Q: A methionine juts from a helix at the site this binder covers. What protein does it belong to, and how does the binder meet it?

The target sequence: MRIVIADDSDEYREALIHAISNYPQLIVVGAAKNGAELIEMCDSTAPDIAMTDIRMPIIDGLSAIKKISKNHPKTLLVAFSTANTAPIKQEAIMAGAHIFFSKDQTMVALQGIYENYKIEMSQRPEEKQPE

The starting 75-residue minibinder: HVTFESFERRLRRELRRRGLHGVSDETVRETARLHLAAYRRAVREHPGPEAERFPLRRAVRAAALQSHLDRAAAQ

Here is the predicted structure of the unmutated complex.
């Protein structure tokens, strides 16, 4: 299961990579420093999961989420921030994120995301069911 | 067209089907409101078969994760 992450803080980005390494089925295939790099890495790697800070320089995470949501509809989009306010969460979801968490809950959120993803993979739903 | 009440009802039904019984009413309503609004915007801006297949599953995942985070914060 292939993940691209994005955060402009070198320290948080390295900490997140380390935390993900505790989950053997998760593989970091890209680590971006801004929204432009995130978009480019998603285009080149087509990851299963993209995790991004919504506040980054140059091109912010919300702008990147909008593009990735449109261009990579199968990619699970996870947004995070140091702030945990209703307006920030609403902006992330409106931009196309599926999930939002506060950075202070990173370990809990990562565990929850991993467990939900593993359950969906084990169910082996076929590509498309008619509705 | 999808209404808030019909979407909320479908979200609650799907949560029950998956055995996710501990999700509060407030979390269900907030999740339904946010994800329905995002769905309506996506359909307006990019109409097409994929946009019309608004995945209830995404709202279920969001509600389940939010309930998980809320429990951890309450400790």
């Amino acid at each position: 299961m292939r993940i691209v992450i994005a955060d402009d803080s070198d320290e948080y980005r390295e900490a997140l990579i380390h935390a993900i390494s505790n989950y053997p089925q998760l593989i970091v295939v890209g680590a971006a420093k801004n929204g432009a790099e995130l978009i480019e890495m998603c285009d080149s790697t087509a990851p299963d999961i993209a995790m991004t800070d919504i506040r980054m320089p140059i091109i912010d995470g919300l702008s990147a989420i909008k593009k990735i949501s449109k261009n990579h509809p199968k990619t699970l989009l996870v947004a995070f921030s140091t702030a945990n306010t209703a307006p920030i969460k609403q902006e992330a979801i409106m931009a196309g994120a599926h999930i939002f968490f506060s950075k202070d809950q990173t370990m809990v959120a990562l565990q929850g995301i991993y467990e939900n993803y593993k359950i969906e993979m084990s169910q082996r739903p076929e590509e498309k069911q008619p509705e | 067209h999808v209404t808030f009440e019909s979407f909320e009802r479908r979200l609650r039904r799907e949560l029950r089907r998956r055995g996710l019984h501990g999700v509060s009413d407030e979390t269900v309503r907030e999740t339904a409101r946010l994800h329905l609004a995002a769905y309506r915007r996506a359909v307006r801006e990019h109409p097409g078969p994929e946009a019309e297949r608004f995945p209830l599953r995404r709202a279920v995942r969001a509600a389940a994760l939010q309930s998980h985070l809320d429990r951890a914060a309450a400790q």

A: The target is the putative transcriptional regulatory protein NarL from Acidithrix ferrooxidans. Every structure and binding outcome here is predicted rather than measured. The methionine is Met94, and the binder's second helix lies across it and its neighbours Gln90 and Ile93. The third helix runs from the target's Pro73 loop, past His98 and Ile99, to the helix bearing Val108 and Ala109.

Q: Is the substitution L69K expected to increase the binder's affinity?

A: No, little change is expected, and the starting design remains the running best. Leu69, in the binder's third helix, rests against target Val108 and Ala109. Lysine keeps those contacts, reaches Phe101 and hydrogen-bonds to Gln105. The cost of partly burying a charge may cancel these gains.

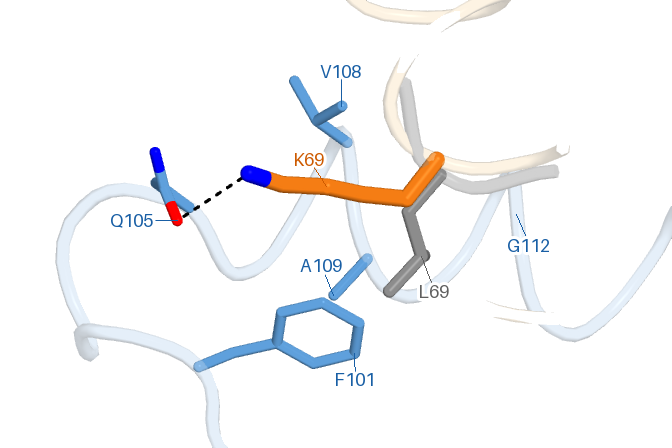
L69K, with the old side chain gray, the new one orange, and target residues including Phe101, Gln105 and Val108 blue. Dashes in these pictures mark polar contacts in a single prediction; a bond that most other predictions lack is treated as absent in the text.

Q: If the binder carried L69I, would binding get stronger?

A: Yes, it is predicted to get stronger, and L69I is carried forward. Isoleucine stays on target Ala109 and trades Val108 for Gly112. Its branch near the backbone may fit better against these small residues.

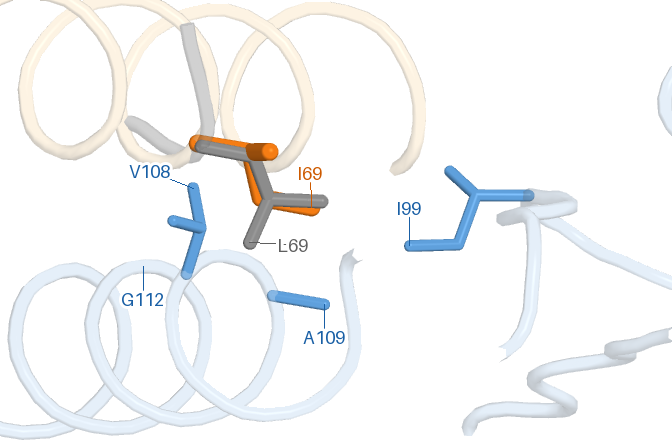
L69I beside target Ile99, Val108, Ala109 and Gly112.

Q: Does the A62E variant bind more tightly than the running best?

A: No, predicted binding is far weaker. Ala62, in the binder's third helix, sits against target His98, and with glutamate no reliable complex emerges. A long, charged side chain probably cannot fit where the methyl group does.

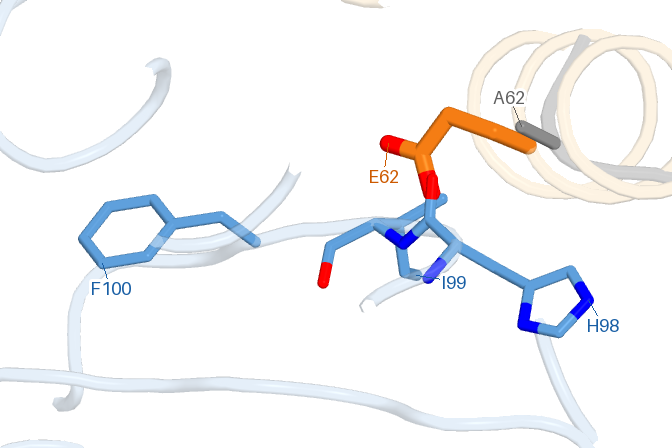
A62E overlaid on the earlier pose, near target His98, Ile99 and Phe100.

Q: Can I69R be regarded as beneficial?

A: No, it is predicted to be highly detrimental. Binder Ile69 nestles against target Ala109 and Gly112, whereas the arginine variant cannot be placed with confidence. Since lysine matches leucine here, the broad guanidinium group is a likelier problem than charge alone.

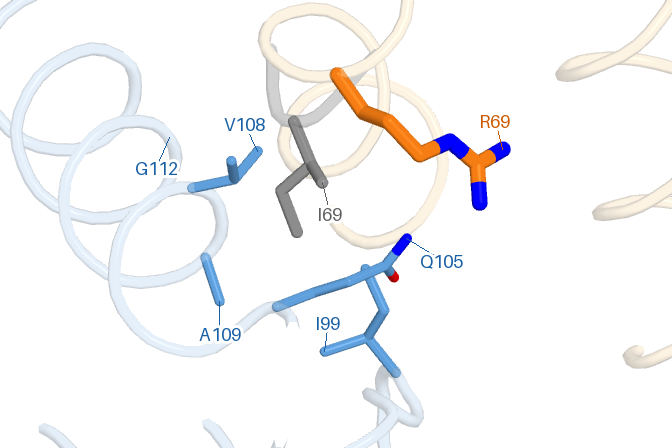
I69R among target Gln105, Val108, Ala109 and Gly112.

Q: Does A72F make this a weaker binder?

A: Not weaker, just about equivalent in the prediction, so alanine stays. Binder Ala72, late in the third helix, touches target Gln111, and phenylalanine extends to Gly112 and Glu115. Elsewhere, binder Phe54 gains target Pro73 while binder His68 leaves target Ile119, so the changes may offset each other.

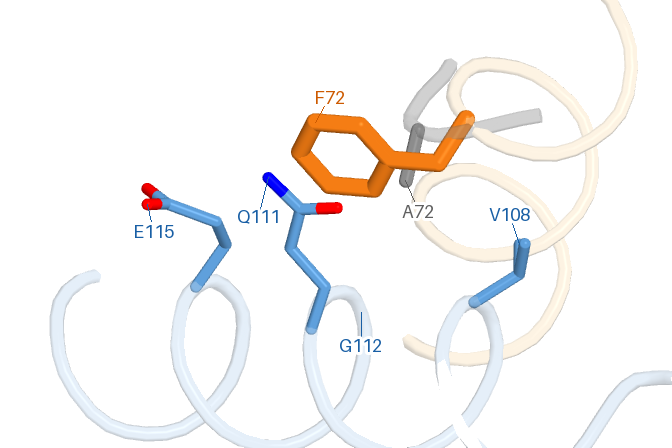
A72F beside target Gln111, Gly112 and Glu115.

Q: Is A62K expected to increase affinity?

A: No, a large decrease is expected. Replacing the alanine that meets target His98 again leaves no dependable binding arrangement. With both charges faring badly, the likely trouble is size, or burying a charge of either sign.

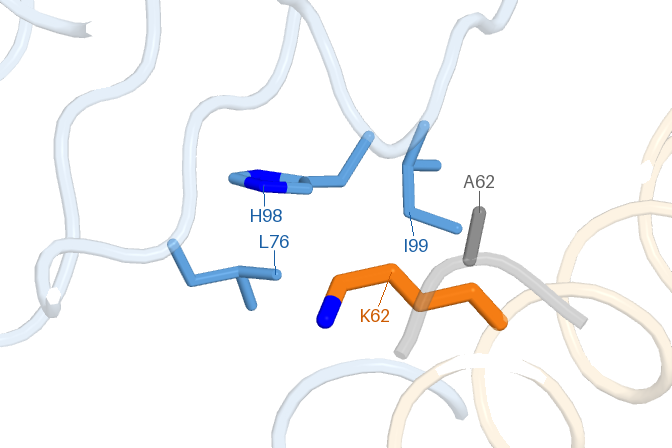
A62K near target Leu76, His98 and Ile99.

Q: With H35Y, would binding get stronger?

A: Yes, modelled binding strengthens, and H35Y joins L69I in the running best. In the binder's second helix, both histidine and tyrosine lie against target Ile93 and His98 and hydrogen-bond to the His98 backbone. The binder shifts, however: its Arg18 now bonds to target Asn116, and its Arg58 to the backbone of target Pro73 and Lys74. Binder Arg61 loses its bond to Lys74, and both it and binder Leu65 leave target Leu76. The larger ring may help by reseating the binder.

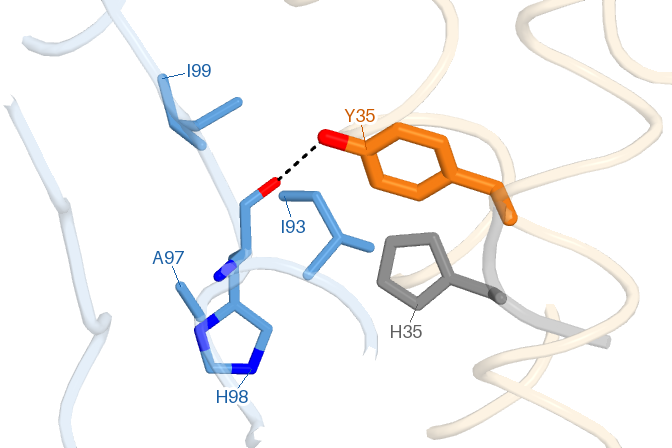
H35Y beside target Ile93, Ala97, His98 and Ile99.

Q: Does the R58Q variant bind more tightly than the running best?

A: No, computed binding is much weaker, with no trustworthy placement. Arg58, in the binder's third helix, lies along target Lys74 and donates hydrogen bonds to the backbone there and at Pro73. Glutamine is also a donor, but may lack the reach or charge this loop suits.

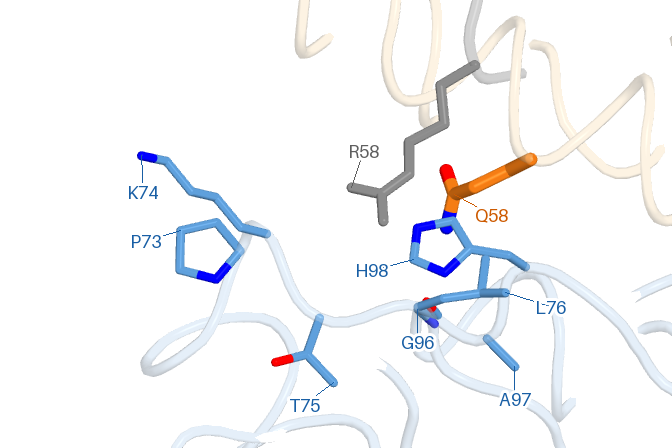
R58Q overlaid on the earlier pose, near target Pro73, Lys74 and His98.

Q: Can A37L be regarded as beneficial for engaging the target?

A: No, it is predicted to do considerable harm. Ala37, in the binder's second helix, touches target Met94, and the leucine variant has no convincing bound structure. Leucine suits methionine chemically, so lack of room is the likelier cause.

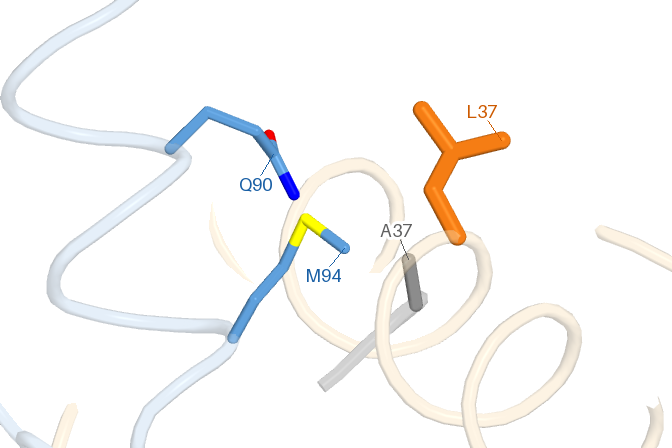
A37L beside target Gln90 and Met94.

Q: Does I69R make a weaker binder now that its Tyr35 is in place?

A: Yes, a far weaker one is predicted. Binder Ile69 still meets target Ala109 in the shifted arrangement, and arginine again leaves the complex uncertain. The shift apparently does nothing to accommodate it.

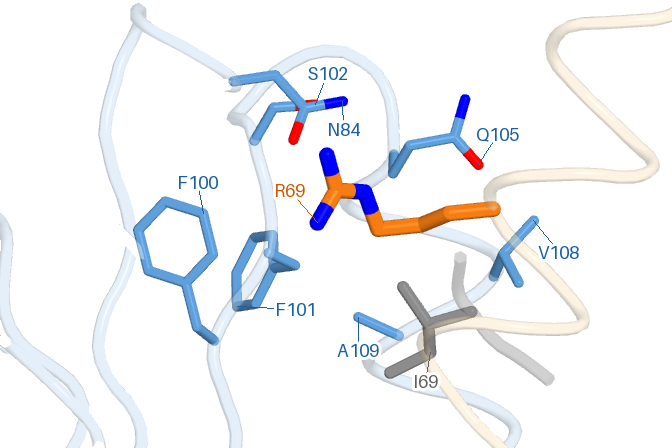
I69R overlaid on the earlier pose, near target Phe101, Gln105 and Ala109.

Q: Is A38R expected to raise affinity?

A: No, a steep drop is expected. Ala38, in the binder's second helix, rests on target Ile93. Arginine bonds to that residue's backbone instead, and the binder moves. Despite new contacts with target Ala97 and Gly112, binder Arg18, Arg41 and Gln66 lose their holds on target Asn116, Met94 and Phe100, respectively. The long side chain seems to pry a close fit apart.

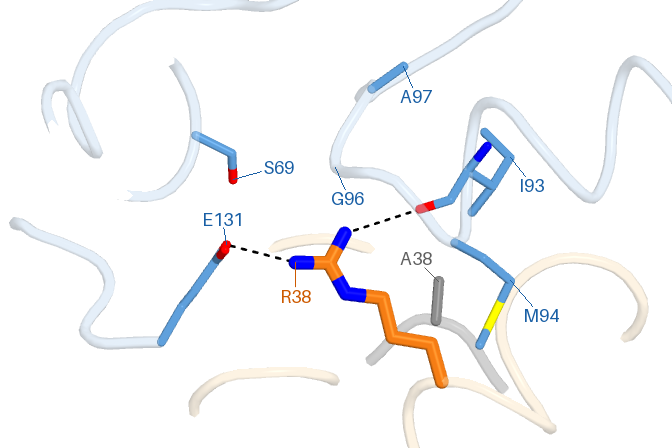
A38R among target Ile93, Met94, Gly96 and Ala97.

Q: If the binder carried I69Y, would it bind more strongly?

A: No, it is predicted to weaken greatly instead. Isoleucine's contact with target Ala109 gives way to a complex too uncertain to interpret. Like arginine, tyrosine may be too broad for this spot.

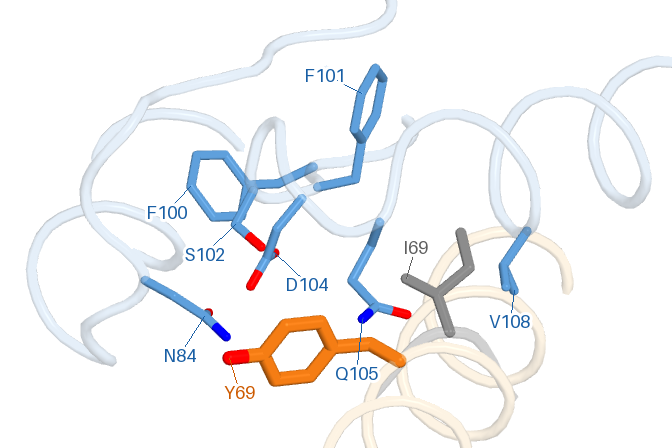
I69Y overlaid on the earlier pose, near target Phe100, Phe101 and Gln105.

Q: Does the R41H variant bind more tightly than the running best?

A: No, modelled binding is far weaker. Arg41, in the binder's second helix, lies against target Met94, while histidine yields no credible placement. Arginine's flexible hydrocarbon stem may cover the methionine in a way a short ring cannot.

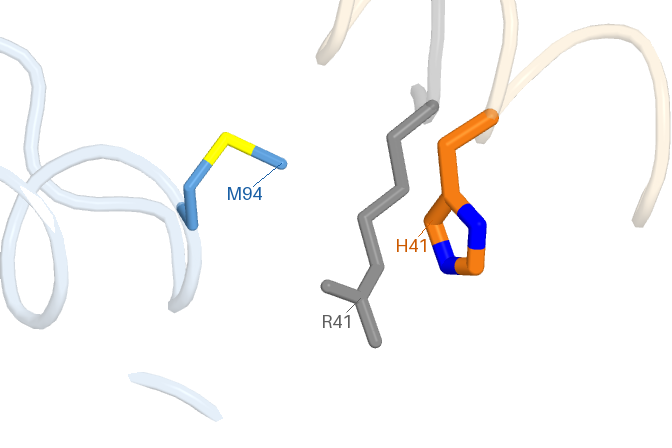
R41H overlaid on the earlier pose, beside target Met94.

Q: Can R58I be considered beneficial?

A: No, it is computed to be strongly detrimental. Isoleucine touches target His98, but its side chain cannot make arginine's hydrogen bonds to the Pro73 and Lys74 backbone. The binder slides, gaining contacts at target Val108 and Ala109 while losing others at Asn116, Ile93 and Met94. This suggests the loop bonds help position the whole binder.

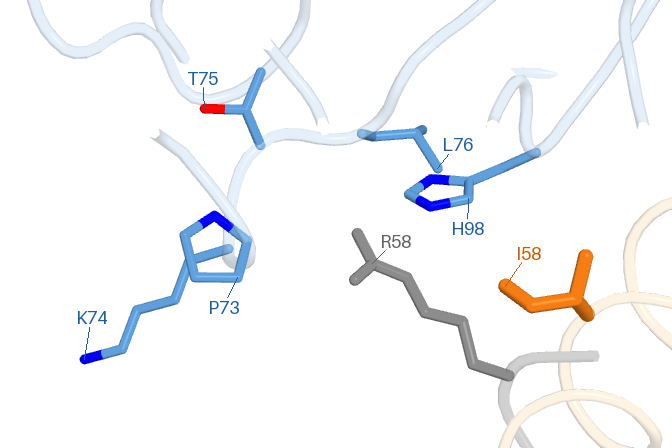
R58I near target Pro73, Lys74, Leu76 and His98.

Q: Does a substitution as small as A38S weaken binding?

A: Yes, severely, according to the prediction, and no reliable complex remains. Binder Ala38 presents a methyl group to target Ile93. Serine's hydroxyl would probably have to shed water against that greasy surface with little in return.

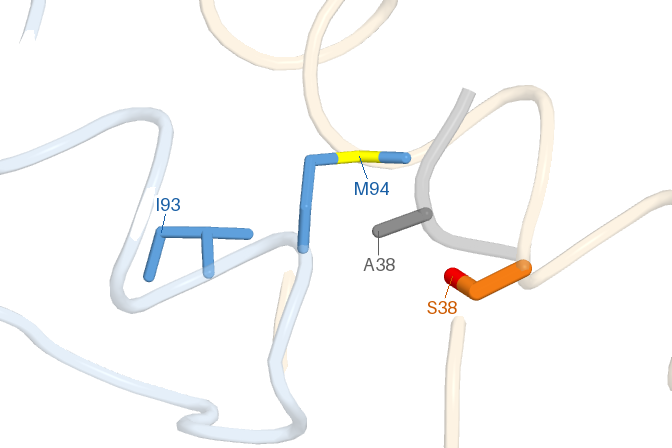
A38S overlaid on the earlier pose, beside target Ile93 and Met94.

Q: Is R58K expected to increase affinity?

A: No, essentially no change is expected, and arginine stays. Lysine keeps the hydrogen bond to the target's Pro73 backbone, though it lets go of Lys74. Set beside the glutamine and isoleucine trials, this points to a need for a long, positively charged donor.

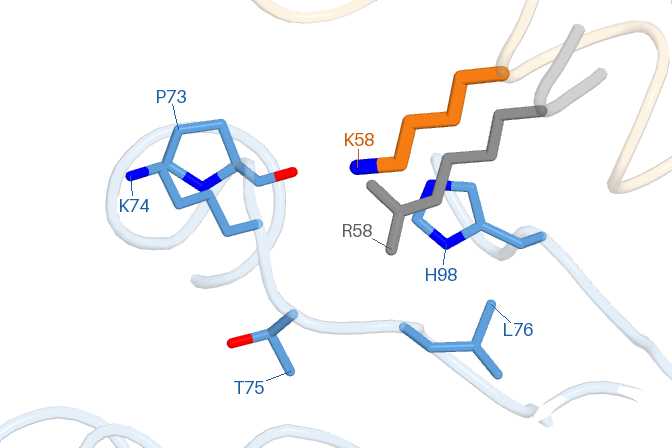
R58K near target Pro73, Lys74 and Thr75.

Q: With Q66Y, would binding get stronger?

A: No, it is predicted to weaken sharply. Gln66, in the binder's third helix, hydrogen-bonds to the backbone of target Phe100. Tyrosine does so too and also touches Ile99, but the binder is displaced. It picks up target Gly96 and Leu76, while its Arg18, Leu34 and Ala37 part from target Asn116, Gln90 and Met94, respectively. Fitting the ring appears to cost more than it brings.

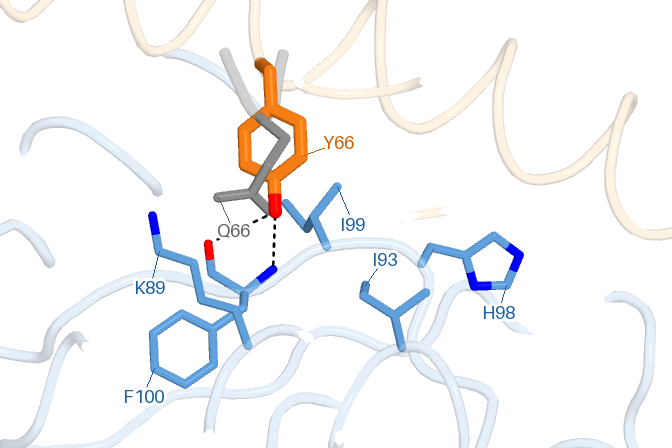
Q66Y among target Lys89, Ile93, Ile99 and Phe100.

Q: Does the R61S variant bind more tightly than the running best?

A: Yes, it is predicted to bind far more tightly, and R61S is kept. Arg61, in the binder's third helix, forms a salt bridge with target Glu120, whereas serine hydrogen-bonds to target Asn116. A binder loop also engages: its His46 bonds to the backbone of target Lys70 and touches Pro73, and its Phe54 makes a backbone-to-backbone bond with Pro73. Binder Arg58 gives up its own bond to Pro73, and binder Ala73 leaves target Gln105. The smaller side chain may let the loop settle closer, and Glu120 still has a partner in binder Arg58.

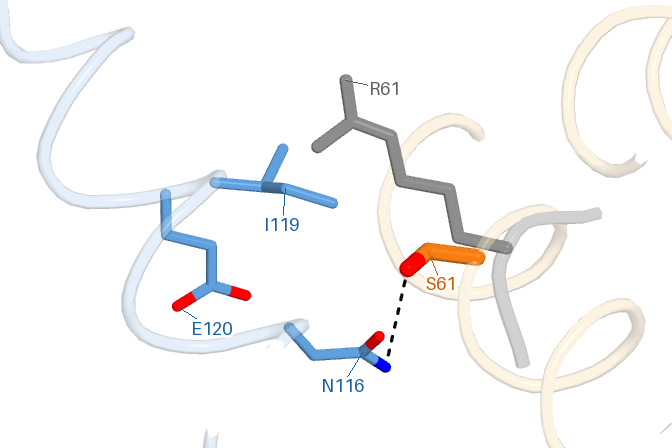
R61S beside target Asn116, Ile119 and Glu120.

Q: Which design is best overall?

A: The L69I/H35Y/R61S design, which is predicted to bind far better than the start, with a confidently modelled interface.

Its sequence: HVTFESFERRLRRELRRRGLHGVSDETVRETARLYLAAYRRAVREHPGPEAERFPLRRAVSAAALQSHIDRAAAQ

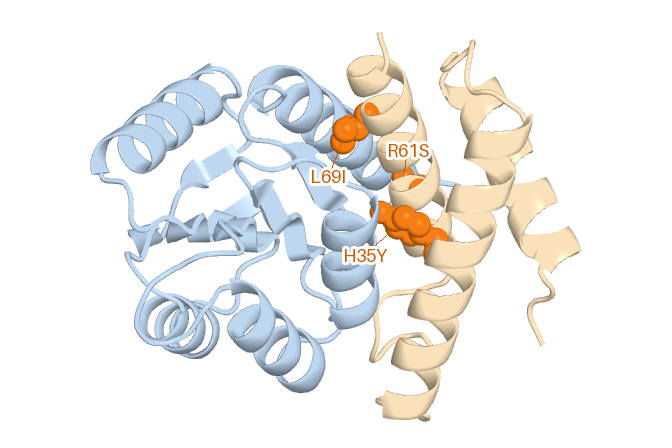
The whole final complex, with the target pale blue, the binder pale orange, and the L69I/H35Y/R61S side chains as orange spheres.

Q: What does this target want from a binder?

A: The predictions favor a close, nonpolar fit over target Ile93 and Met94, supplied by binder Leu34, alanines at 37 and 38, and the long stem of Arg41. Along the target strand from His98 to Phe100, they favor tyrosine at binder position 35, alanine at 62 and glutamine at 66, with Tyr35 and Gln66 bonding to its backbone. Binder position 58 does best with arginine or lysine reaching the target's Pro73 loop, 61 with a small serine facing target Asn116, and 69 with isoleucine against target Ala109.

On the binder, they disfavor added bulk at 37, 38 and 62, even a hydroxyl at 38, histidine at 41, shorter neutral residues at 58, tyrosine at 66, and arginine or tyrosine at 69. An added contact or a lost salt bridge is a poor guide alone, since predicted binding seems to depend on how the whole binder sits.